User: The target is MG134, an uncharacterized protein from Mycoplasma genitalium. Its site mixes oily, methionine-rich surface with charged side chains, so a binder has to cover the first without leaving the second buried and unpaired. How does this 87-residue minibinder approach that?

Target: MSFKKIAEMMRQAERETKKKTLAFEQQAFEYNYKNGAIKITILGDLTLKSINIDPVLIDASDKVILEEMIIEATNEAVSDVKTKYDNLVEKTMPKVPGLF

Starting binder: DLERRLERLYRAARRLERRLRDDDERDFARQIQRKARRLLREARRVRREVRRNGRPTAEDYQEYRSIRVIFRILERFFRFLDRRFRR

Structure prediction before any mutation:
């Protein structure tokens, strides 16, 4: 295999990975915390689009507890998106000759 | 640190290019060098923007993500070239 073809493979990998990661960044993900007590919609670029808090949770919680639950729900959503992104990147990485 | 890894890749590709004799291999090593240098400039620009603003924006974070992904691609192709030379 010529190095001109190897260089083309590298350029193709850059284009394909950029395309797929850009599409992922625009995708919306929905997360339910504590059976939907807090619902978060987050984009693949980690932008929060919405947060919905069950009114029963608001009435039942003091300020500190609610703040802690919002933090936990948000961190879980962010962590899951990061994991999904890493999996996408790994799946799209070029299989370069000589690595396997 | 991404900038340090990019600098190491650039220097490694430069060293390898100097030892290679085949023109196509040398040209490929130069391509890796150019791309690594460009990514390093971009990473430094984003870092300066973050320092100026005090916090990274979502856009700054996405730029770092993109740089890191392209770096991983370059690193894989560099390792292929390096292994071929050592054989």
């Amino acid at each position: 295999m010529s190095f001109k073809k190897i260089a083309e493979m590298m350029r193709q990998a850059e284009r394909e990975t950029k395309k797929k990661t850009l599409a992922f960044e625009q995708q919306a993900f929905e997360y339910n915390y504590k059976n939907g007590a807090i619902k978060i919609t987050i984009l693949g670029d980690l932008t929060l689009k919405s947060i919905n808090i069950d009114p029963v949770l608001i009435d039942a919680s003091d300020k500190v507890i609610l703040e802690e639950m919002i933090i936990e729900a948000t961190n879980e959503a962010v962590s899951d998106v990061k994991t999904k992104y890493d999996n996408l990147v790994e799946k799209t990485m070029p299989k370069v000759p000589g690595l396997f | 640190d991404l900038e340090r890894r990019l600098e190491r890749l650039y220097r490694a590709a430069r060293r390898l290019e100097r030892r290679l004799r085949d023109d196509d291999e040398r040209d490929f090593a130069r391509q890796i060098q150019r791309k690594a240098r460009r990514l390093l400039r971009e990473a430094r620009r984003v870092r300066r923007e973050v320092r100026r603003n005090g916090r990274p924006t979502a856009e700054d974070y996405q730029e770092y993500r993109s740089i890191r992904v392209i770096f991983r691609i370059l690193e894989r192709f560099f390792r292929f070239l390096d292994r071929r030379f050592r054989r």

Advisor: Its second and third helices lie against two target helices and nearby loops. All structures and binding effects here are computed from modelled interfaces, not measured. Mutated positions always belong to the binder, and the residues they touch to the target.

User: What happens with I73V and R76I?

Advisor: I73 touches the target's A13, E14, T17, M93 and P94, while R76 pairs with E90 and lies against M93, P94 and L99. Predicted binding is improved, and this mutant becomes the current lead. V73 keeps all those partners but E14, and I76 keeps M93 and P94. Compact nonpolar side chains may suit this patch well enough to offset the lost salt bridge, though neither mutation is tested alone.

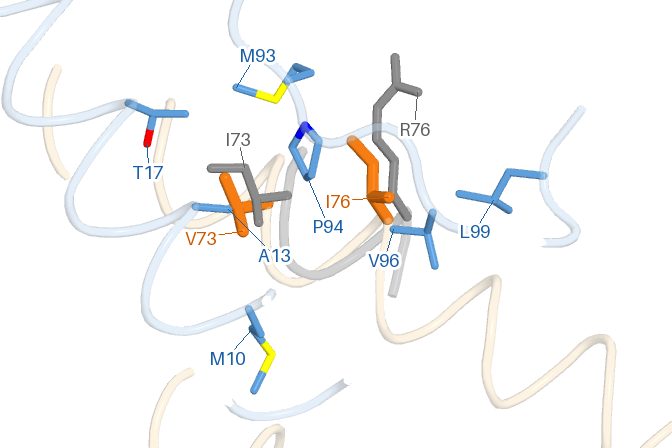
I73V and R76I, with old side chains gray and new ones orange, near target A13, T17, M93 and P94 in blue. In every panel, a dashed line is a polar contact in that particular model; the discussion ignores those that don't recur across predictions.

User: And adding Q62R and V69A?

Advisor: Q62 rests on the target's L22, and V69 on V89. The mutant comes out ahead in the prediction, so the current lead now carries these mutations too. R62 reaches target E25 and forms a salt bridge with D45, while A69 still meets V89. Binder R65 gains a hydrogen bond to the G44 backbone, and R68 pairs with D86. A better match to this acidic region plausibly contributes.

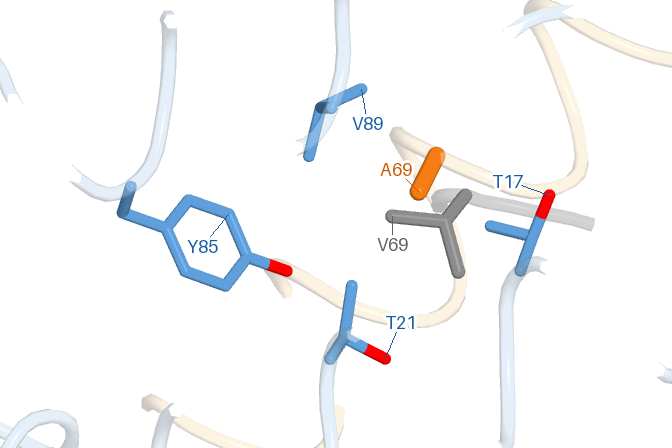
V69A among target T17, T21, Y85 and V89.

User: What about A69L with L74Y?

Advisor: A69 contacts target V89, and L74 contacts M10. This pair is predicted to bind worse and is dropped. Yet L69 adds T17, T21 and M93, and Y74 hydrogen-bonds to E14. Elsewhere, binder K35 loses packing and R65 loses its salt bridge, so the extra bulk may unsettle other interactions.

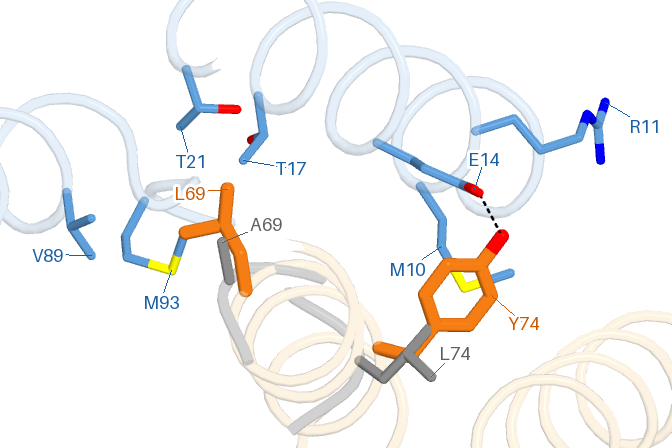
A69L and L74Y with target M10, E14, T17, T21, V89 and M93.

User: How do K35R and Y61F fare?

Advisor: K35 lies along target M10 and forms a salt bridge with E14; Y61 has no consistent partner. Predicted binding is essentially unchanged, and the current lead stays. R35 keeps the bridge but approaches the target's positive R11, while F61 finds D45 and L46. Repulsion and added packing may cancel.

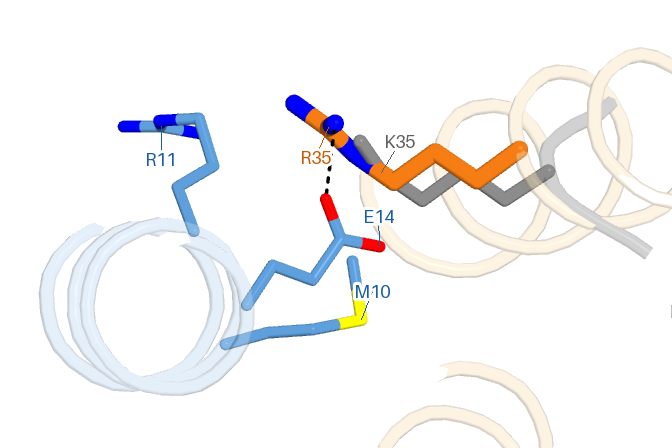
K35R beside target M10, R11 and E14.

User: What do F28M and K35Q do?

Advisor: F28 spans the target's F3, I6, A7 and M10, and K35 meets M10 and E14. Together the mutations are predicted to be severely damaging, and neither is kept. M28 reaches only F3 and I6, while neutral Q35 just grazes E14. Thinner hydrophobic coverage and the missing charge pair could both matter.

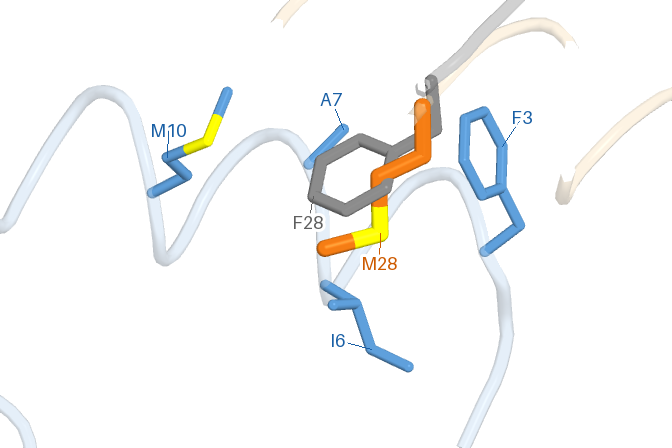
F28M against target F3, I6, A7 and M10.

User: Suppose K35R comes with I76G?

Advisor: K35 pairs with target E14, and I76 covers M93 and P94. The mutant comes out behind the current lead in the prediction. R35 again sits by E14 and R11, and G76 makes no lasting contact. Since K35R is tolerated alongside Y61F, suspicion falls on glycine, which removes packing and tends to destabilize helices.

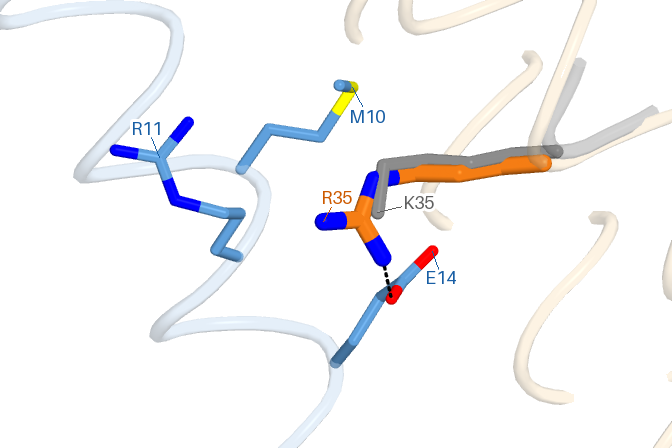
K35R near target M10, R11 and E14.

User: What about R65N and V73H?

Advisor: R65 forms a salt bridge with target E25, hydrogen-bonds to the G44 backbone and leans on Y85; V73 touches M93. Predicted binding is sharply reduced, so the mutant is set aside. N65 retains only Y85. H73 gains neighbors and a hydrogen bond to T17, but binder I32 and L74 lose M10. Asparagine seems too short for arginine's role, and a polar ring may disturb the packing around position 73.

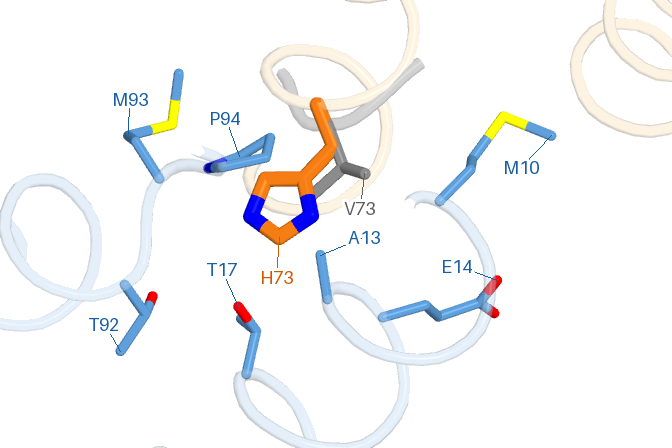
V73H among target A13, T17, M93 and P94.

User: And R65W with F77V?

Advisor: R65 has those same three partners, and F77 nestles among target I6, M9, M10, P94 and V96. This mutant is predicted to bind far worse than the current lead. It has no reliable modelled placement, so its contacts are unknown. Giving up a polar anchor and a broadly packed ring together is a plausible cause.

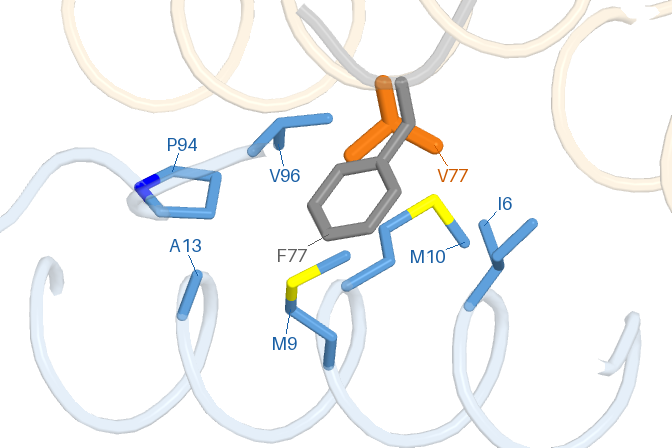
F77V with target I6, M9, M10, P94 and V96.

User: How about R62I and R83M?

Advisor: R62 touches target E25 and pairs with D45, while R83 rests on L99. The mutations are predicted to be tolerated, without displacing the current lead. I62 and M83 keep the same neighbors, although the D45 salt bridge goes, as does the one from binder R68 to D86. Those charge pairs therefore look dispensable.

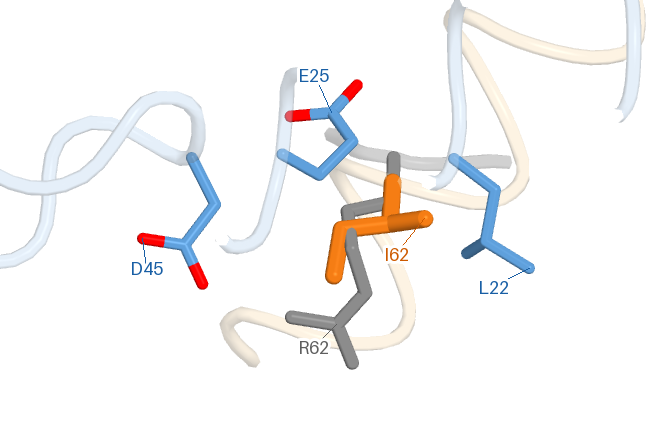
R62I beside target L22, E25 and D45.

User: What follows from F28R and R62L?

Advisor: F28 covers the target's F3, I6, A7 and M10, and R62 meets E25 and D45. The mutant falls far behind in the prediction and is discarded. No trustworthy bound arrangement emerges. Because position 62 accepts isoleucine, the likelier problem is arginine at 28, which would bring a charge onto an oily surface.

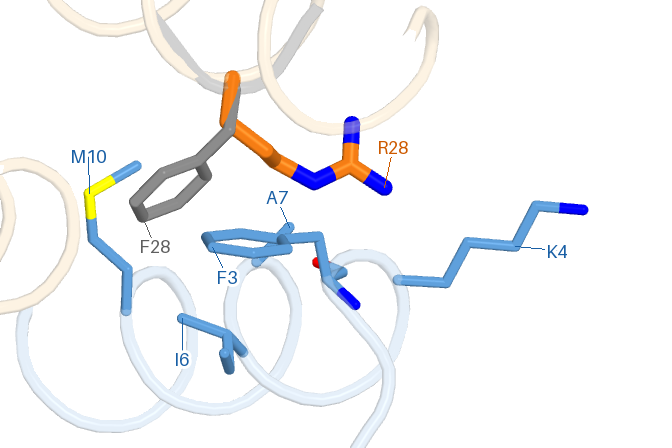
F28R laid onto the earlier design's pose, with target F3, I6, A7 and M10.

User: And R68A plus R72M?

Advisor: R68 pairs with target D86, and R72 lies on M93. Predicted binding is about level, so the current lead stands. A68 has no regular contact, whereas M72 touches V89 and M93. Either the D86 bridge contributes little or the new packing compensates.

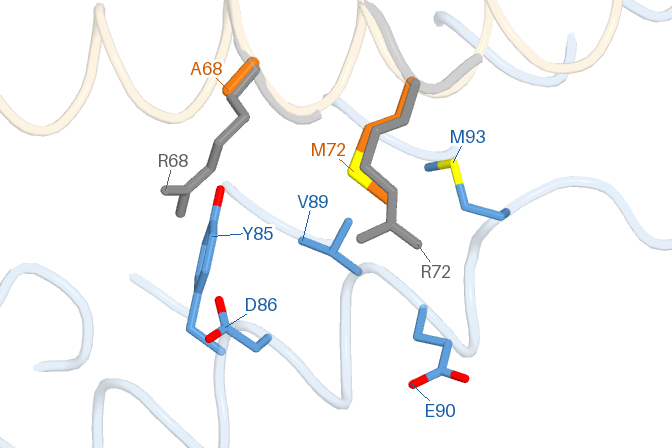
R68A and R72M near target D86, V89, E90 and M93.

User: What do F28Y and S66M give?

Advisor: F28 sits on the target patch running from F3 to M10, and S66 only brushes Y85. Predicted binding is greatly reduced, and both mutations are left out. The modelled placement is too uncertain to supply contacts. Burying tyrosine's hydroxyl could be costly, but crowding by the longer M66 is also possible.

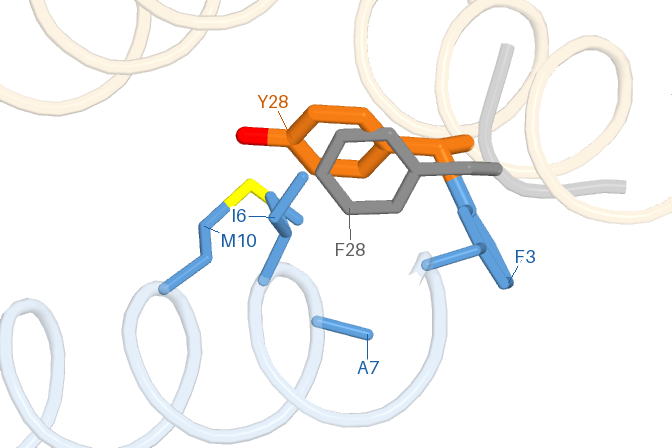
F28Y with target F3, I6, A7 and M10.

User: What about the binder's E25Y together with R65L?

Advisor: Binder E25 touches target F3, while R65 engages the target's own E25, G44 and Y85. The mutant is predicted to bind worse and is not adopted. Y25 stays on F3. L65 lies against Y85 and makes a backbone hydrogen bond to it, but cannot replace arginine's links to E25 and G44, which may explain the decline.

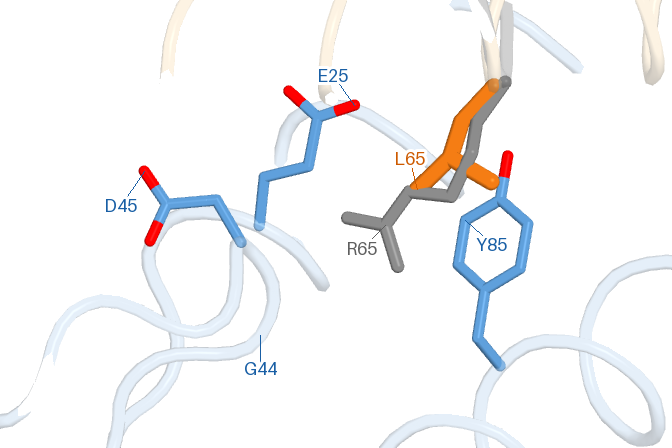
R65L among target E25, G44, D45 and Y85.

User: And R65F with F77I?

Advisor: R65 links target E25, G44 and Y85, and F77 spans from I6, M9 and M10 to the loop residues P94 and V96. The pair is predicted to be highly damaging, leaving the current lead in place. There is no dependable complex to inspect. Presumably phenylalanine cannot supply the polar bonds, and isoleucine lacks the ring's reach.

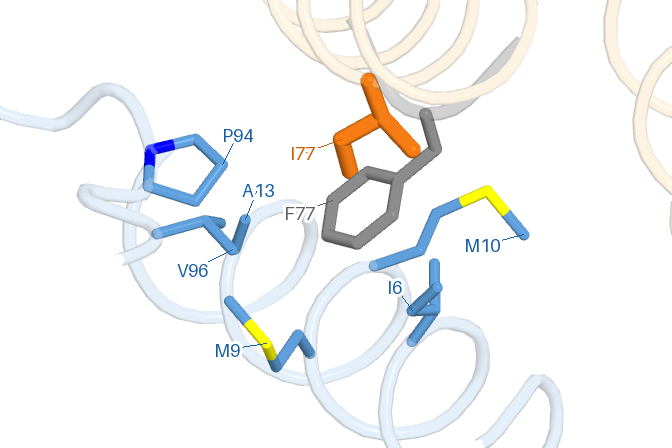
F77I near target I6, M9, M10, P94 and V96.

User: How do A58I and R84I compare?

Advisor: A58 skims target D45 and T47, and R84 contacts F3. The mutant comes out roughly even in the prediction and is not carried forward. I58 only skims D45 and L46, while I84 still meets F3, suggesting that this contact needs no charge.

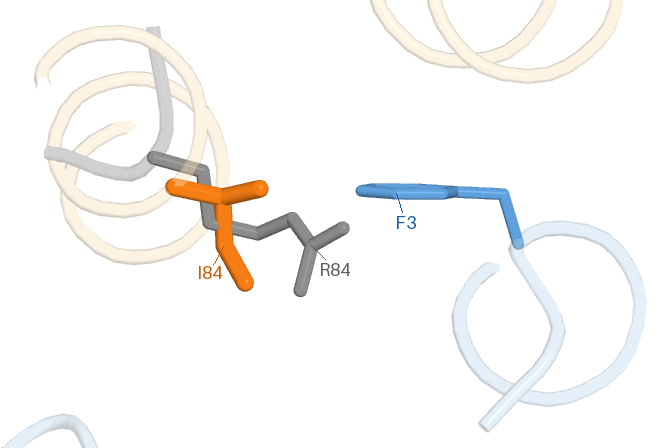
R84I beside target F3.

User: What happens with K35N and F80W?

Advisor: K35 meets target M10 and E14, and F80 fits among F3, I6, V96 and L99. Predicted binding is much reduced, so the current lead remains. The binder cannot be placed with confidence. Asparagine would forfeit the salt bridge and tryptophan may be too large, but their effects cannot be separated.

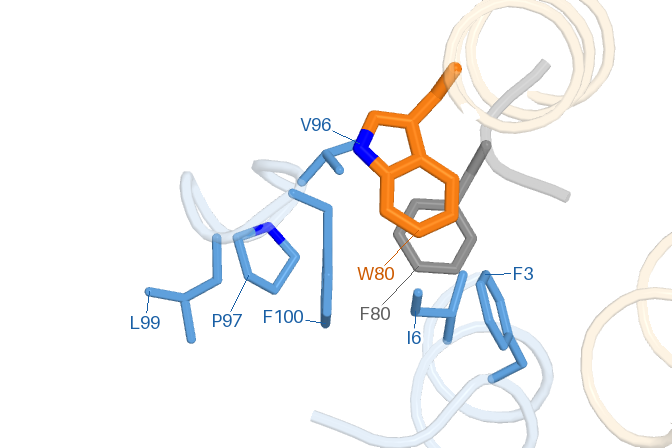
F80W among target F3, I6, V96 and L99.

User: And F77V with R83M?

Advisor: F77 contacts target I6, M9, M10, P94 and V96, and R83 touches L99. The mutant comes out behind in the prediction and is dropped. M83 keeps L99, but V77 holds only M10, and binder F80 and R84 lose F3. As R83M is tolerated alongside R62I, the missing ring is the probable cause.

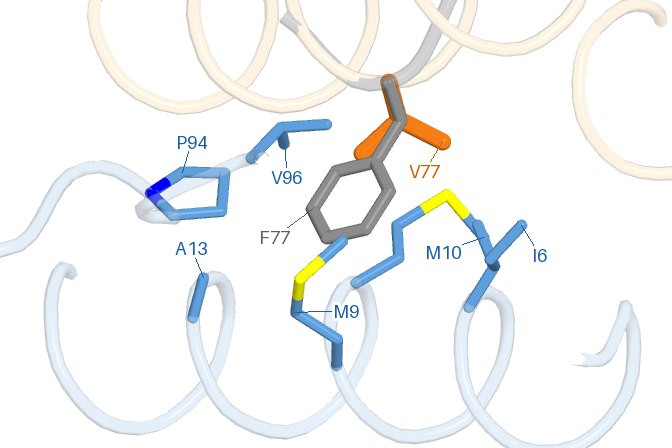
F77V against target I6, M9, M10, P94 and V96.

User: Which design is best overall, and what does this target want?

Advisor: The current lead, carrying Q62R, V69A, I73V and R76I, is predicted to bind far better than the start.

Final binder: DLERRLERLYRAARRLERRLRDDDERDFARQIQRKARRLLREARRVRREVRRNGRPTAEDYREYRSIRAIFRVLEIFFRFLDRRFRR

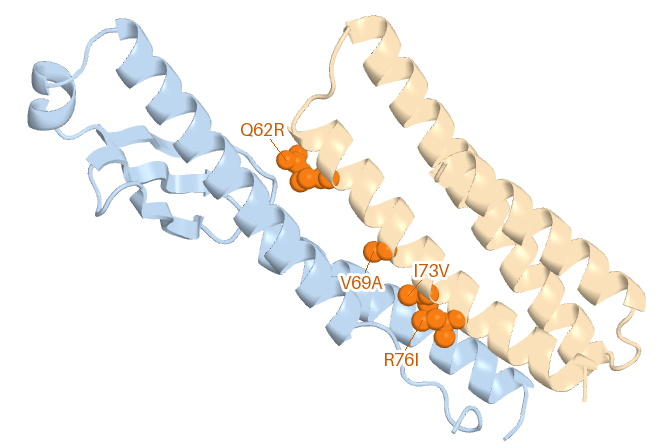
The whole final complex, with the target pale blue, the binder pale orange and side chains that differ from the start as orange spheres.

The predictions favor a hydrophobic center built on binder F28, F77 and F80, covering the target's F3, I6 and M10 and the loop around V96. Beside it, they favor long, positive side chains: binder K35 for target E14, and binder R65 for target E25 and the G44 backbone. Compact nonpolar residues suit binder positions 69 and 73, with isoleucine at 76 against target M93 and P94. Charge seems optional at binder positions 62, 68, 72, 83 and 84.

Because the mutations come in pairs, these individual preferences are inferences. Within that limit, the predictions argue against shrinking, enlarging or adding polarity to the three phenylalanines, neutralizing position 35 or 65, putting glycine at 76, or adding bulk at 69, 73 and 74, even where that bulk brings new contacts.